User: How can a small protein cover a patch of oily and aromatic side chains while also satisfying the polar groups among them? My target is a response regulatory domain-containing protein from Sphingobacteriaceae, and my binder is a 67-residue minibinder.

Target sequence: MSKRILIVEDDYDILCILTDLLNEEGYEVAGLNHTPSITESVWQHKPDLVMLDFLLPGVNGGELCRELKNNATTQPLPVIILSGYPRFIESLGDYGCDGFIAKPFNIDAVMHMVERCLSKRPVLA

Starting binder: SITPEQFTPEQIRAMFAEFLERVRGKNEAEQRVVLREMLDKYGVEVTPREFNYLFRFFQIYAARKNN

Folding the sequences together gives this model.
Amino acid sequence: MSKRILIVEDDYDILCILTDLLNEEGYEVAGLNHTPSITESVWQHKPDLVMLDFLLPGVNGGELCRELKNNATTQPLPVIILSGYPRFIESLGDYGCDGFIAKPFNIDAVMHMVERCLSKRPVLA
Amino acid sequence: SITPEQFTPEQIRAMFAEFLERVRGKNEAEQRVVLREMLDKYGVEVTPREFNYLFRFFQIYAARKNN
């Protein structure tokens, strides 16, 4: 059974690269360039892992991560945040994400982070 | 020159606090001027794209503190 990844990334080129990379490795990928409701997107796509760009138009991906982590149904879902300047994000506060990937990203670093988050995923109750 | 990645968390928090104080009552264009002055003060050189990216972080900080 293939693991499912939901990606929210407004940069079309980055979204395409990540989608192609993860599909090549055997993941099912749903890619969105925006979401009016992250919890609804999770409900619709039923992912095993979520990747969020931090700087999305009109919303920061850290707040979307916090929304997922504050909901008992989605709290166990691993969330990876993509961003440049990770030290600035750390200084803004704790969003509860399971991992950070700095932009520009290394393909091996993306794969390692995804595998790590999926292997440590708690069982959904 | 100094890149943004060379700042410690303490320095970043101080920069955020200075930004919040200096942008009180200012529109977005004026806030961009404030950030440029701050980056010049700290010797940070960034491209226009990097500047716009950093500016969004400072806006996020200011918005959270105004709530």

Model: It takes a match in both shape and chemistry, which comparing binder mutants can probe. All structures and effects on binding here are computed, not measured.

User: Should I expect Ile12Val + Arg56Met + Arg64Val to boost binding?

Model: No, expect a decline. These mutations shorten a helix 1 side chain and remove positive charges from helix 3. Neither the start nor this mutant can be placed reliably on the target, so contacts offer no explanation.

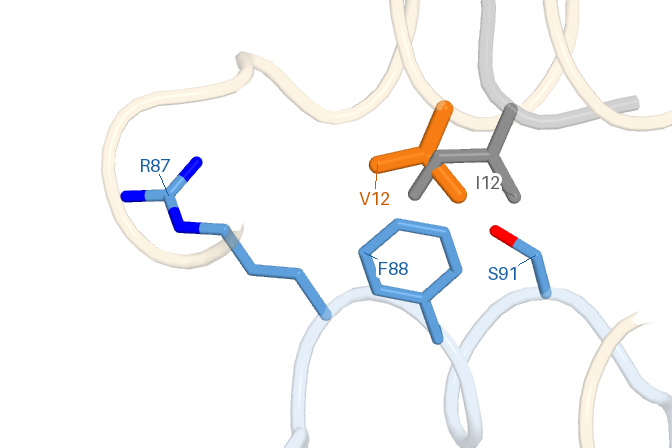
Ile12Val near target Arg87, Phe88 and Ser91, with the old side chain gray, the new one orange and target residues blue. Here and below, any dashes link polar atoms that lie close in one sampled model; the text follows the consensus of the predictions, so the two can differ.

User: With Phe16Val, would the complex be more or less stable?

Model: Less stable, by prediction. Helix 1 gives up an aromatic ring for a small branched group, but the binding position remains too uncertain to identify a lost contact.

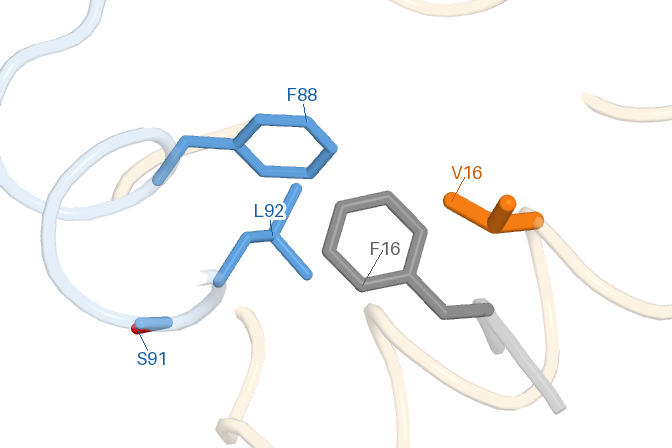
Phe16Val near target Phe88, Ser91 and Leu92.

User: Explain what Phe57Asn does to binding.

Model: It is predicted to impair binding. A polar amide on helix 3 may offer less oily surface to bury, though again there is no dependable model of the complex.

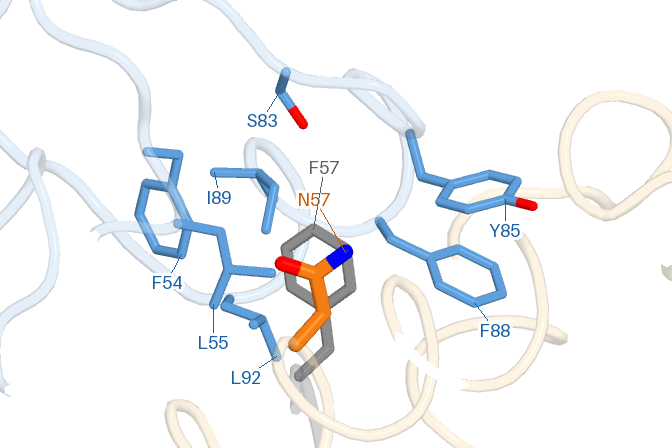
Phe57Asn among target Phe54, Leu55, Tyr85 and Phe88.

User: Is Tyr53Asp tolerated without loss of affinity?

Model: Yes, and predicted affinity even improves greatly. The binder now takes a well-defined position, with Asp53 on helix 3 resting against target Leu55 and Tyr85 and hydrogen-bonding to the latter. A short carboxylate probably fits where the bulky ring cannot. This becomes the best design so far, the basis for further mutations.

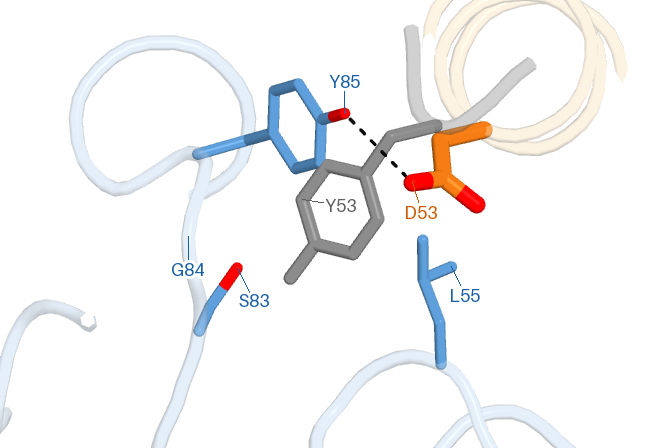
Tyr53Asp beside target Leu55 and Tyr85.

User: Does Phe7Pro + Leu54Phe + Phe57Trp lose or gain affinity relative to that design?

Model: It loses a great deal of predicted affinity, and its placement becomes uncertain. Beforehand, the backbone of binder Phe7 bonds to target Arg87, while binder Leu54 and Phe57 both meet target Tyr85 and Phe88. Proline cannot donate a backbone hydrogen bond and larger rings may crowd the interface, but these effects cannot be separated.

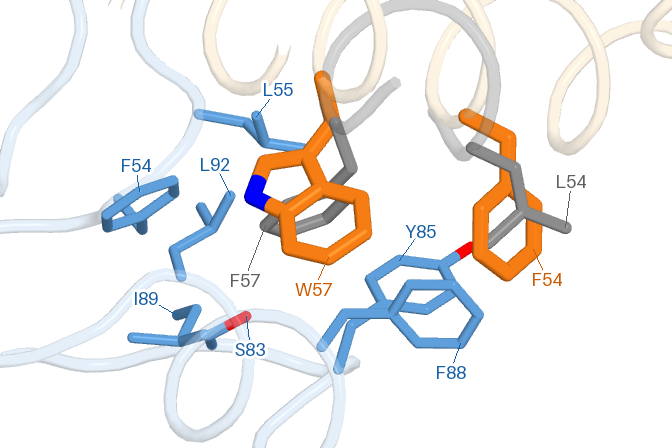
Phe57Trp and Leu54Phe laid onto the earlier design's pose, near target Tyr85, Phe88 and Leu92.

User: Does Phe16Trp improve binding, or is it a liability?

Model: It is a predicted liability. Phe16 touches target Phe88, Ser91 and Leu92, whereas tryptophan keeps only Phe88. Binder Pro9 gains a contact, but binder Glu5 loses its hold, suggesting that the larger ring shifts the fit.

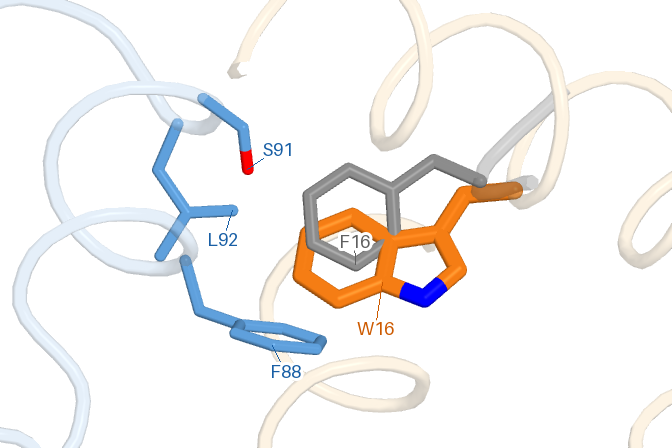
Phe16Trp beside target Phe88, Ser91 and Leu92.

User: Should I expect a boost from Phe7Val?

Model: No, expect a decline. This loop residue loses its backbone hydrogen bond to target Arg87 and only grazes it. Since valine has the same backbone groups, a shift of the loop is the likely cause, consistent with changed contacts at binder Pro4 and Glu5.

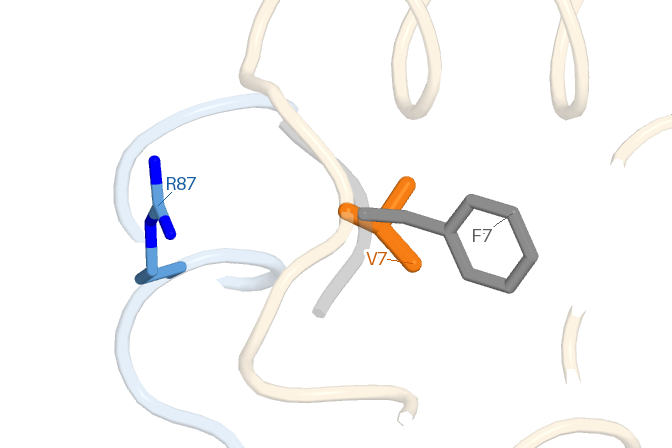
Phe7Val beside target Arg87.

User: Would Arg13Lys make the complex more or less stable?

Model: About equally stable, as modelled. Either positive side chain on helix 1 lies against target Ser91. Binder Glu5 loses some contacts at no evident cost, and the mutation is not kept.

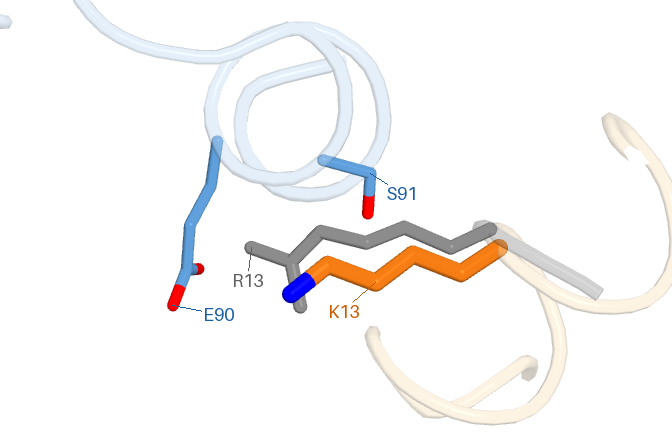
Arg13Lys near target Glu90 and Ser91.

User: What does Pro9Tyr do to binding?

Model: It impairs predicted binding. Pro9 on helix 1 sits against target Glu90 and makes a backbone hydrogen bond to target Ser91, while tyrosine merely brushes them. The compact proline may let this helix end approach more closely.

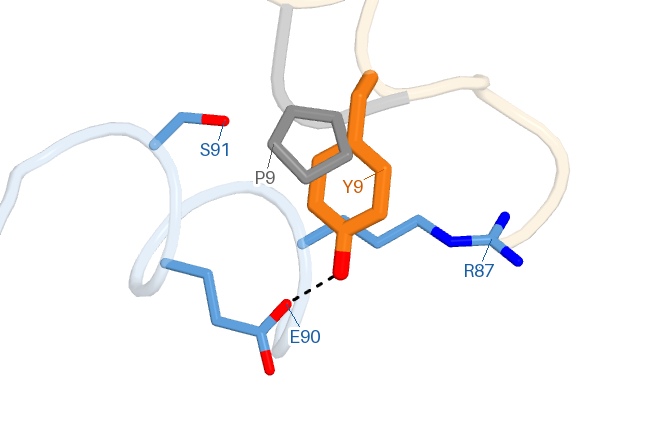
Pro9Tyr near target Arg87, Glu90 and Ser91.

User: Is Glu5Asp + Thr8Asp + Ile60Ser tolerated?

Model: No, predicted affinity falls sharply, and no reliable placement remains. In the parent's loop, Glu5 contacts target Tyr85, Pro86 and Arg87, and Thr8 skims Arg87. On helix 3, Ile60 meets target Asn60 and Leu92. Losing that hydrophobic bulk could matter, but so could the loop changes.

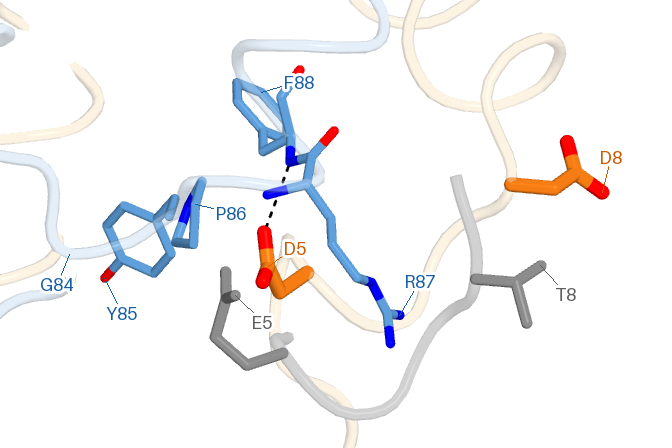
Glu5Asp and Thr8Asp near target Tyr85, Pro86 and Arg87.

User: Does the Arg64Gln mutant lose or gain affinity?

Model: It gains predicted affinity. Arg64 on helix 3 hydrogen-bonds to target Tyr95 and the backbone of target Leu92, but lies near the target's positive Arg66. Neutral glutamine keeps the Tyr95 bond and plausibly relieves the repulsion. It is carried forward.

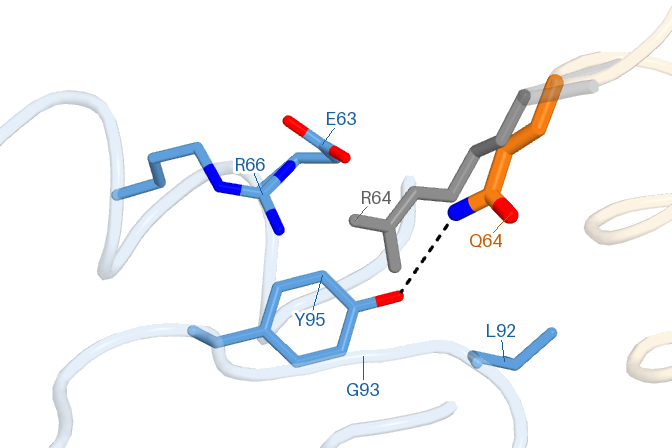
Arg64Gln near target Arg66, Leu92 and Tyr95.

User: Is Phe7Val + Arg13Gln + Phe57Ile an improvement or a liability?

Model: It improves predicted binding and becomes the best design so far. Val7 keeps the backbone bond to target Arg87 and adds contact with Phe88, while Gln13 draws back from target Ser91. Ile57 retains target Leu55, Tyr85, Phe88 and Ile89, giving up Phe54 and Leu92. Binder Glu50 and Gln64 gain contacts too. No single mutation can take the credit, and Phe7Val's earlier decline suggests that context matters.

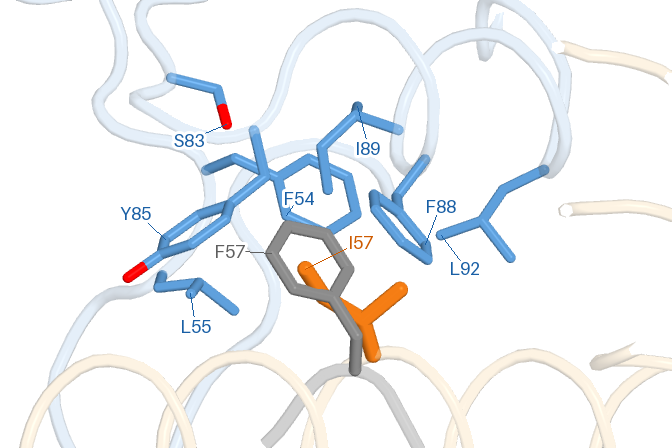
Phe57Ile among target Leu55, Tyr85, Phe88 and Ile89.

User: Should Ile12Leu + Asp53Val + Leu54Tyr boost binding?

Model: No, expect a steep decline. These positions leave the patch around target Tyr85 and Phe88 as the binder moves to target residues Pro104 through Ile107. Removing Asp53's hydrogen bond or enlarging binder Leu54 may undermine the original fit.

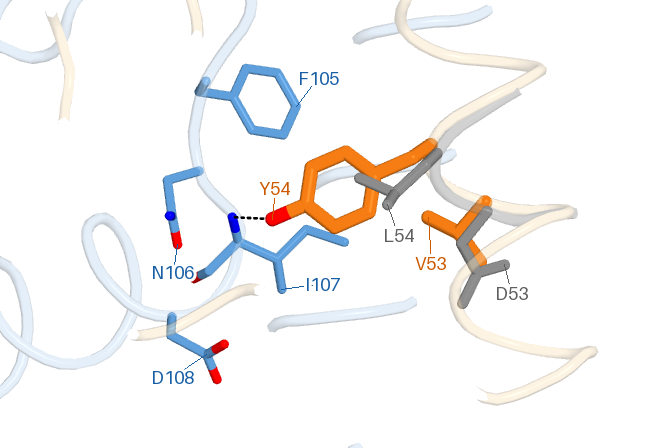
Leu54Tyr and Asp53Val near target Asn106 and Ile107, with the old binder laid onto the new pose.

User: With Pro4Trp, is the complex more or less stable?

Model: Far less stable, by prediction. This loop position keeps target Tyr85 and now reaches Phe88, but binder Val7 and Phe16 both lose that ring, and binder Glu50 loses Tyr85. Despite gains elsewhere, tryptophan seems to displace more useful packing.

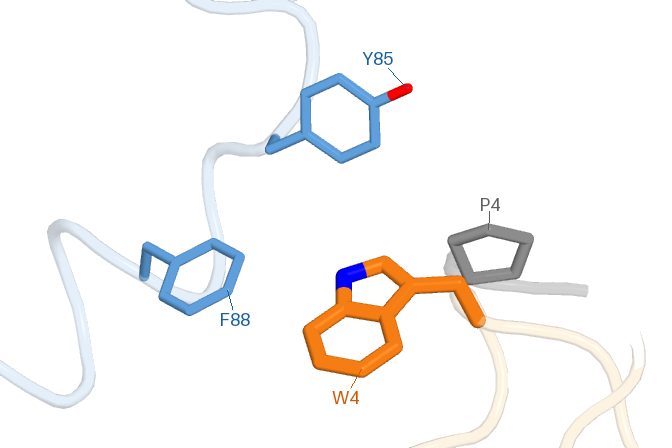
Pro4Trp beside target Tyr85 and Phe88.

User: Explain the effect of Phe16Gln + Leu54Phe + Gln64Ile.

Model: It is expected to impair binding. Gln16 trades aromatic packing for a hydrogen bond to target Ser91. Ile64 does the reverse, touching target Leu92 but losing the bonds to it and Tyr95. Binder Phe54 keeps leucine's partners. Either trade may mismatch the local chemistry, but neither is isolated.

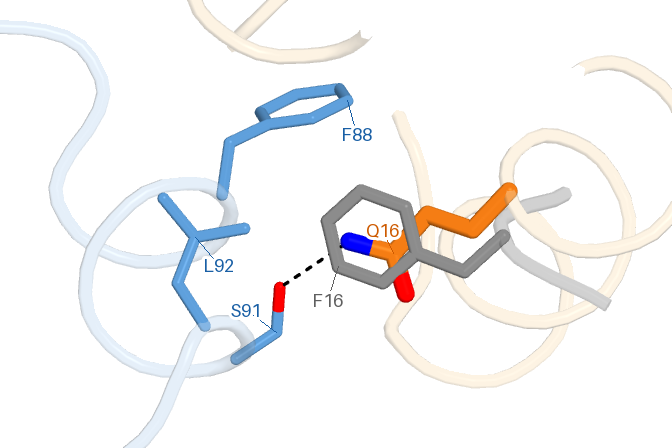
Phe16Gln near target Phe88, Ser91 and Leu92.

User: Is Arg49Ile + Glu50Ser + Ile60Gly tolerated without loss?

Model: No, much predicted affinity is lost. Binder position 49 has little contact to lose, and Ser50 still meets target Tyr85. Gly60, however, gives up target Phe54, Asn60 and Leu92 and may loosen helix 3, making it the likeliest cause, though unproven.

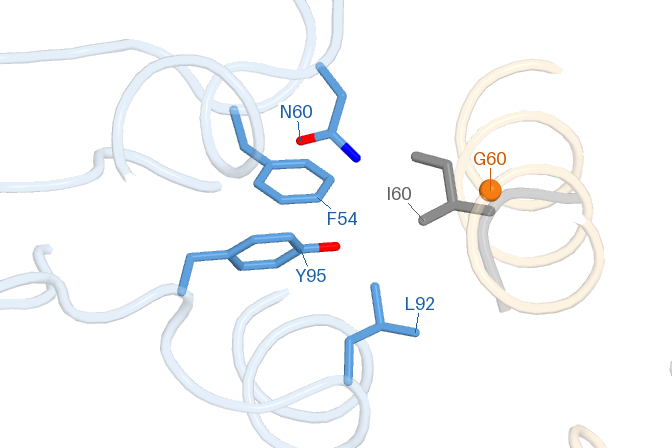
Ile60Gly near target Phe54, Asn60 and Leu92.

User: Does Tyr42Phe lose or gain affinity?

Model: Neither, by prediction. Both rings, on helix 2, lack lasting contact with the target, so the hydroxyl appears dispensable. Tyr42 stays.

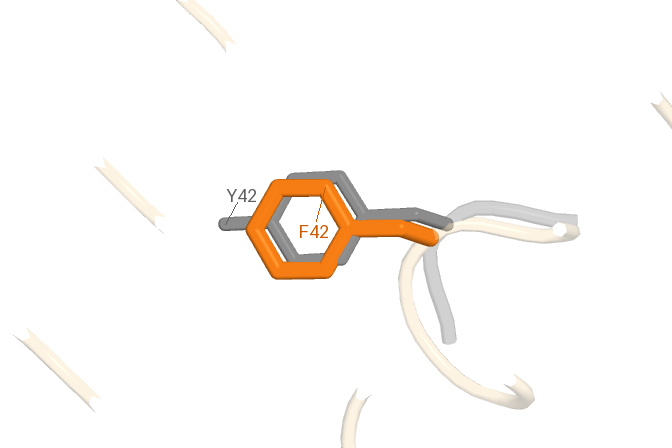
Tyr42Phe, with no target residue close enough to draw.

User: Does Val7Trp + Pro9Asp + Arg56Gly improve binding, or is it a liability?

Model: It is a large predicted liability. Trp7 keeps valine's contacts, and Asp9 gains a salt bridge to target Arg87. But Gly56 loses arginine's hydrogen bonds to the backbone of target Leu56 and Val59 and scarcely reaches target Leu55. Binder Asp53 also loses its bond to target Tyr85. These losses probably outweigh the new charge pair.

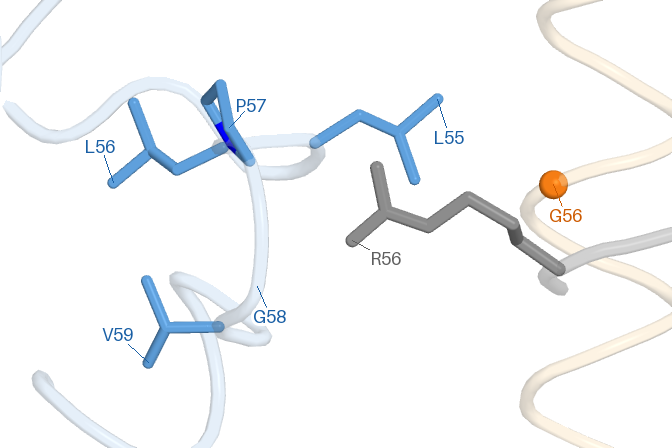
Arg56Gly beside target Leu55, Leu56 and Val59.

User: Which design is best overall, and what does this target want?

Model: The best carries Phe7Val + Arg13Gln + Tyr53Asp + Phe57Ile + Arg64Gln. It is predicted to bind far better than the start, with a confidently modelled interface.

Final binder: SITPEQVTPEQIQAMFAEFLERVRGKNEAEQRVVLREMLDKYGVEVTPREFNDLFRIFQIYAAQKNN

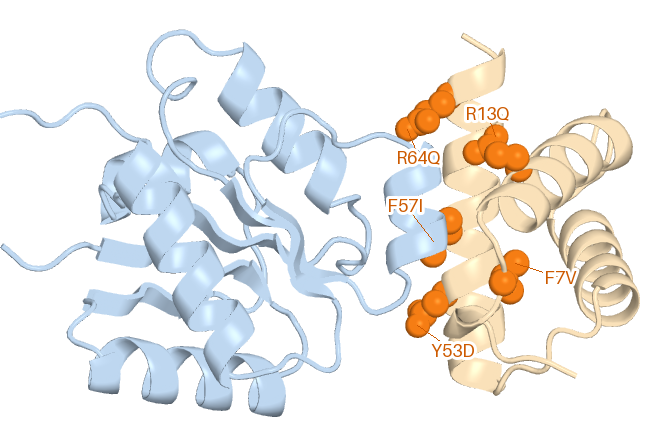
The final complex, with the target pale blue, the binder pale orange and side chains that differ from the start as orange spheres.

The predictions favor a hydrophobic face on binder helix 3, where Leu54, Ile57, Phe58, Ile60 and Tyr61 cover the patch around target Tyr85, Phe88 and Leu92. Binder Pro4, Val7, Ile12 and Phe16 complete the cover, with phenylalanine preferred at 16 over valine or tryptophan.

Around that face, they favor specific polar groups on the binder: a short Asp53 for target Tyr85, a long Arg56 for the target's loop backbone, and a neutral Gln64 for target Tyr95 and the Leu92 backbone.

They disfavor tyrosine at binder position 53, arginine at 64, asparagine at 57 and bulky aromatics at 4 or 9. On the less direct evidence of combined mutations, they also disfavor enlarging 54 or stripping the side chain from 56 or 60.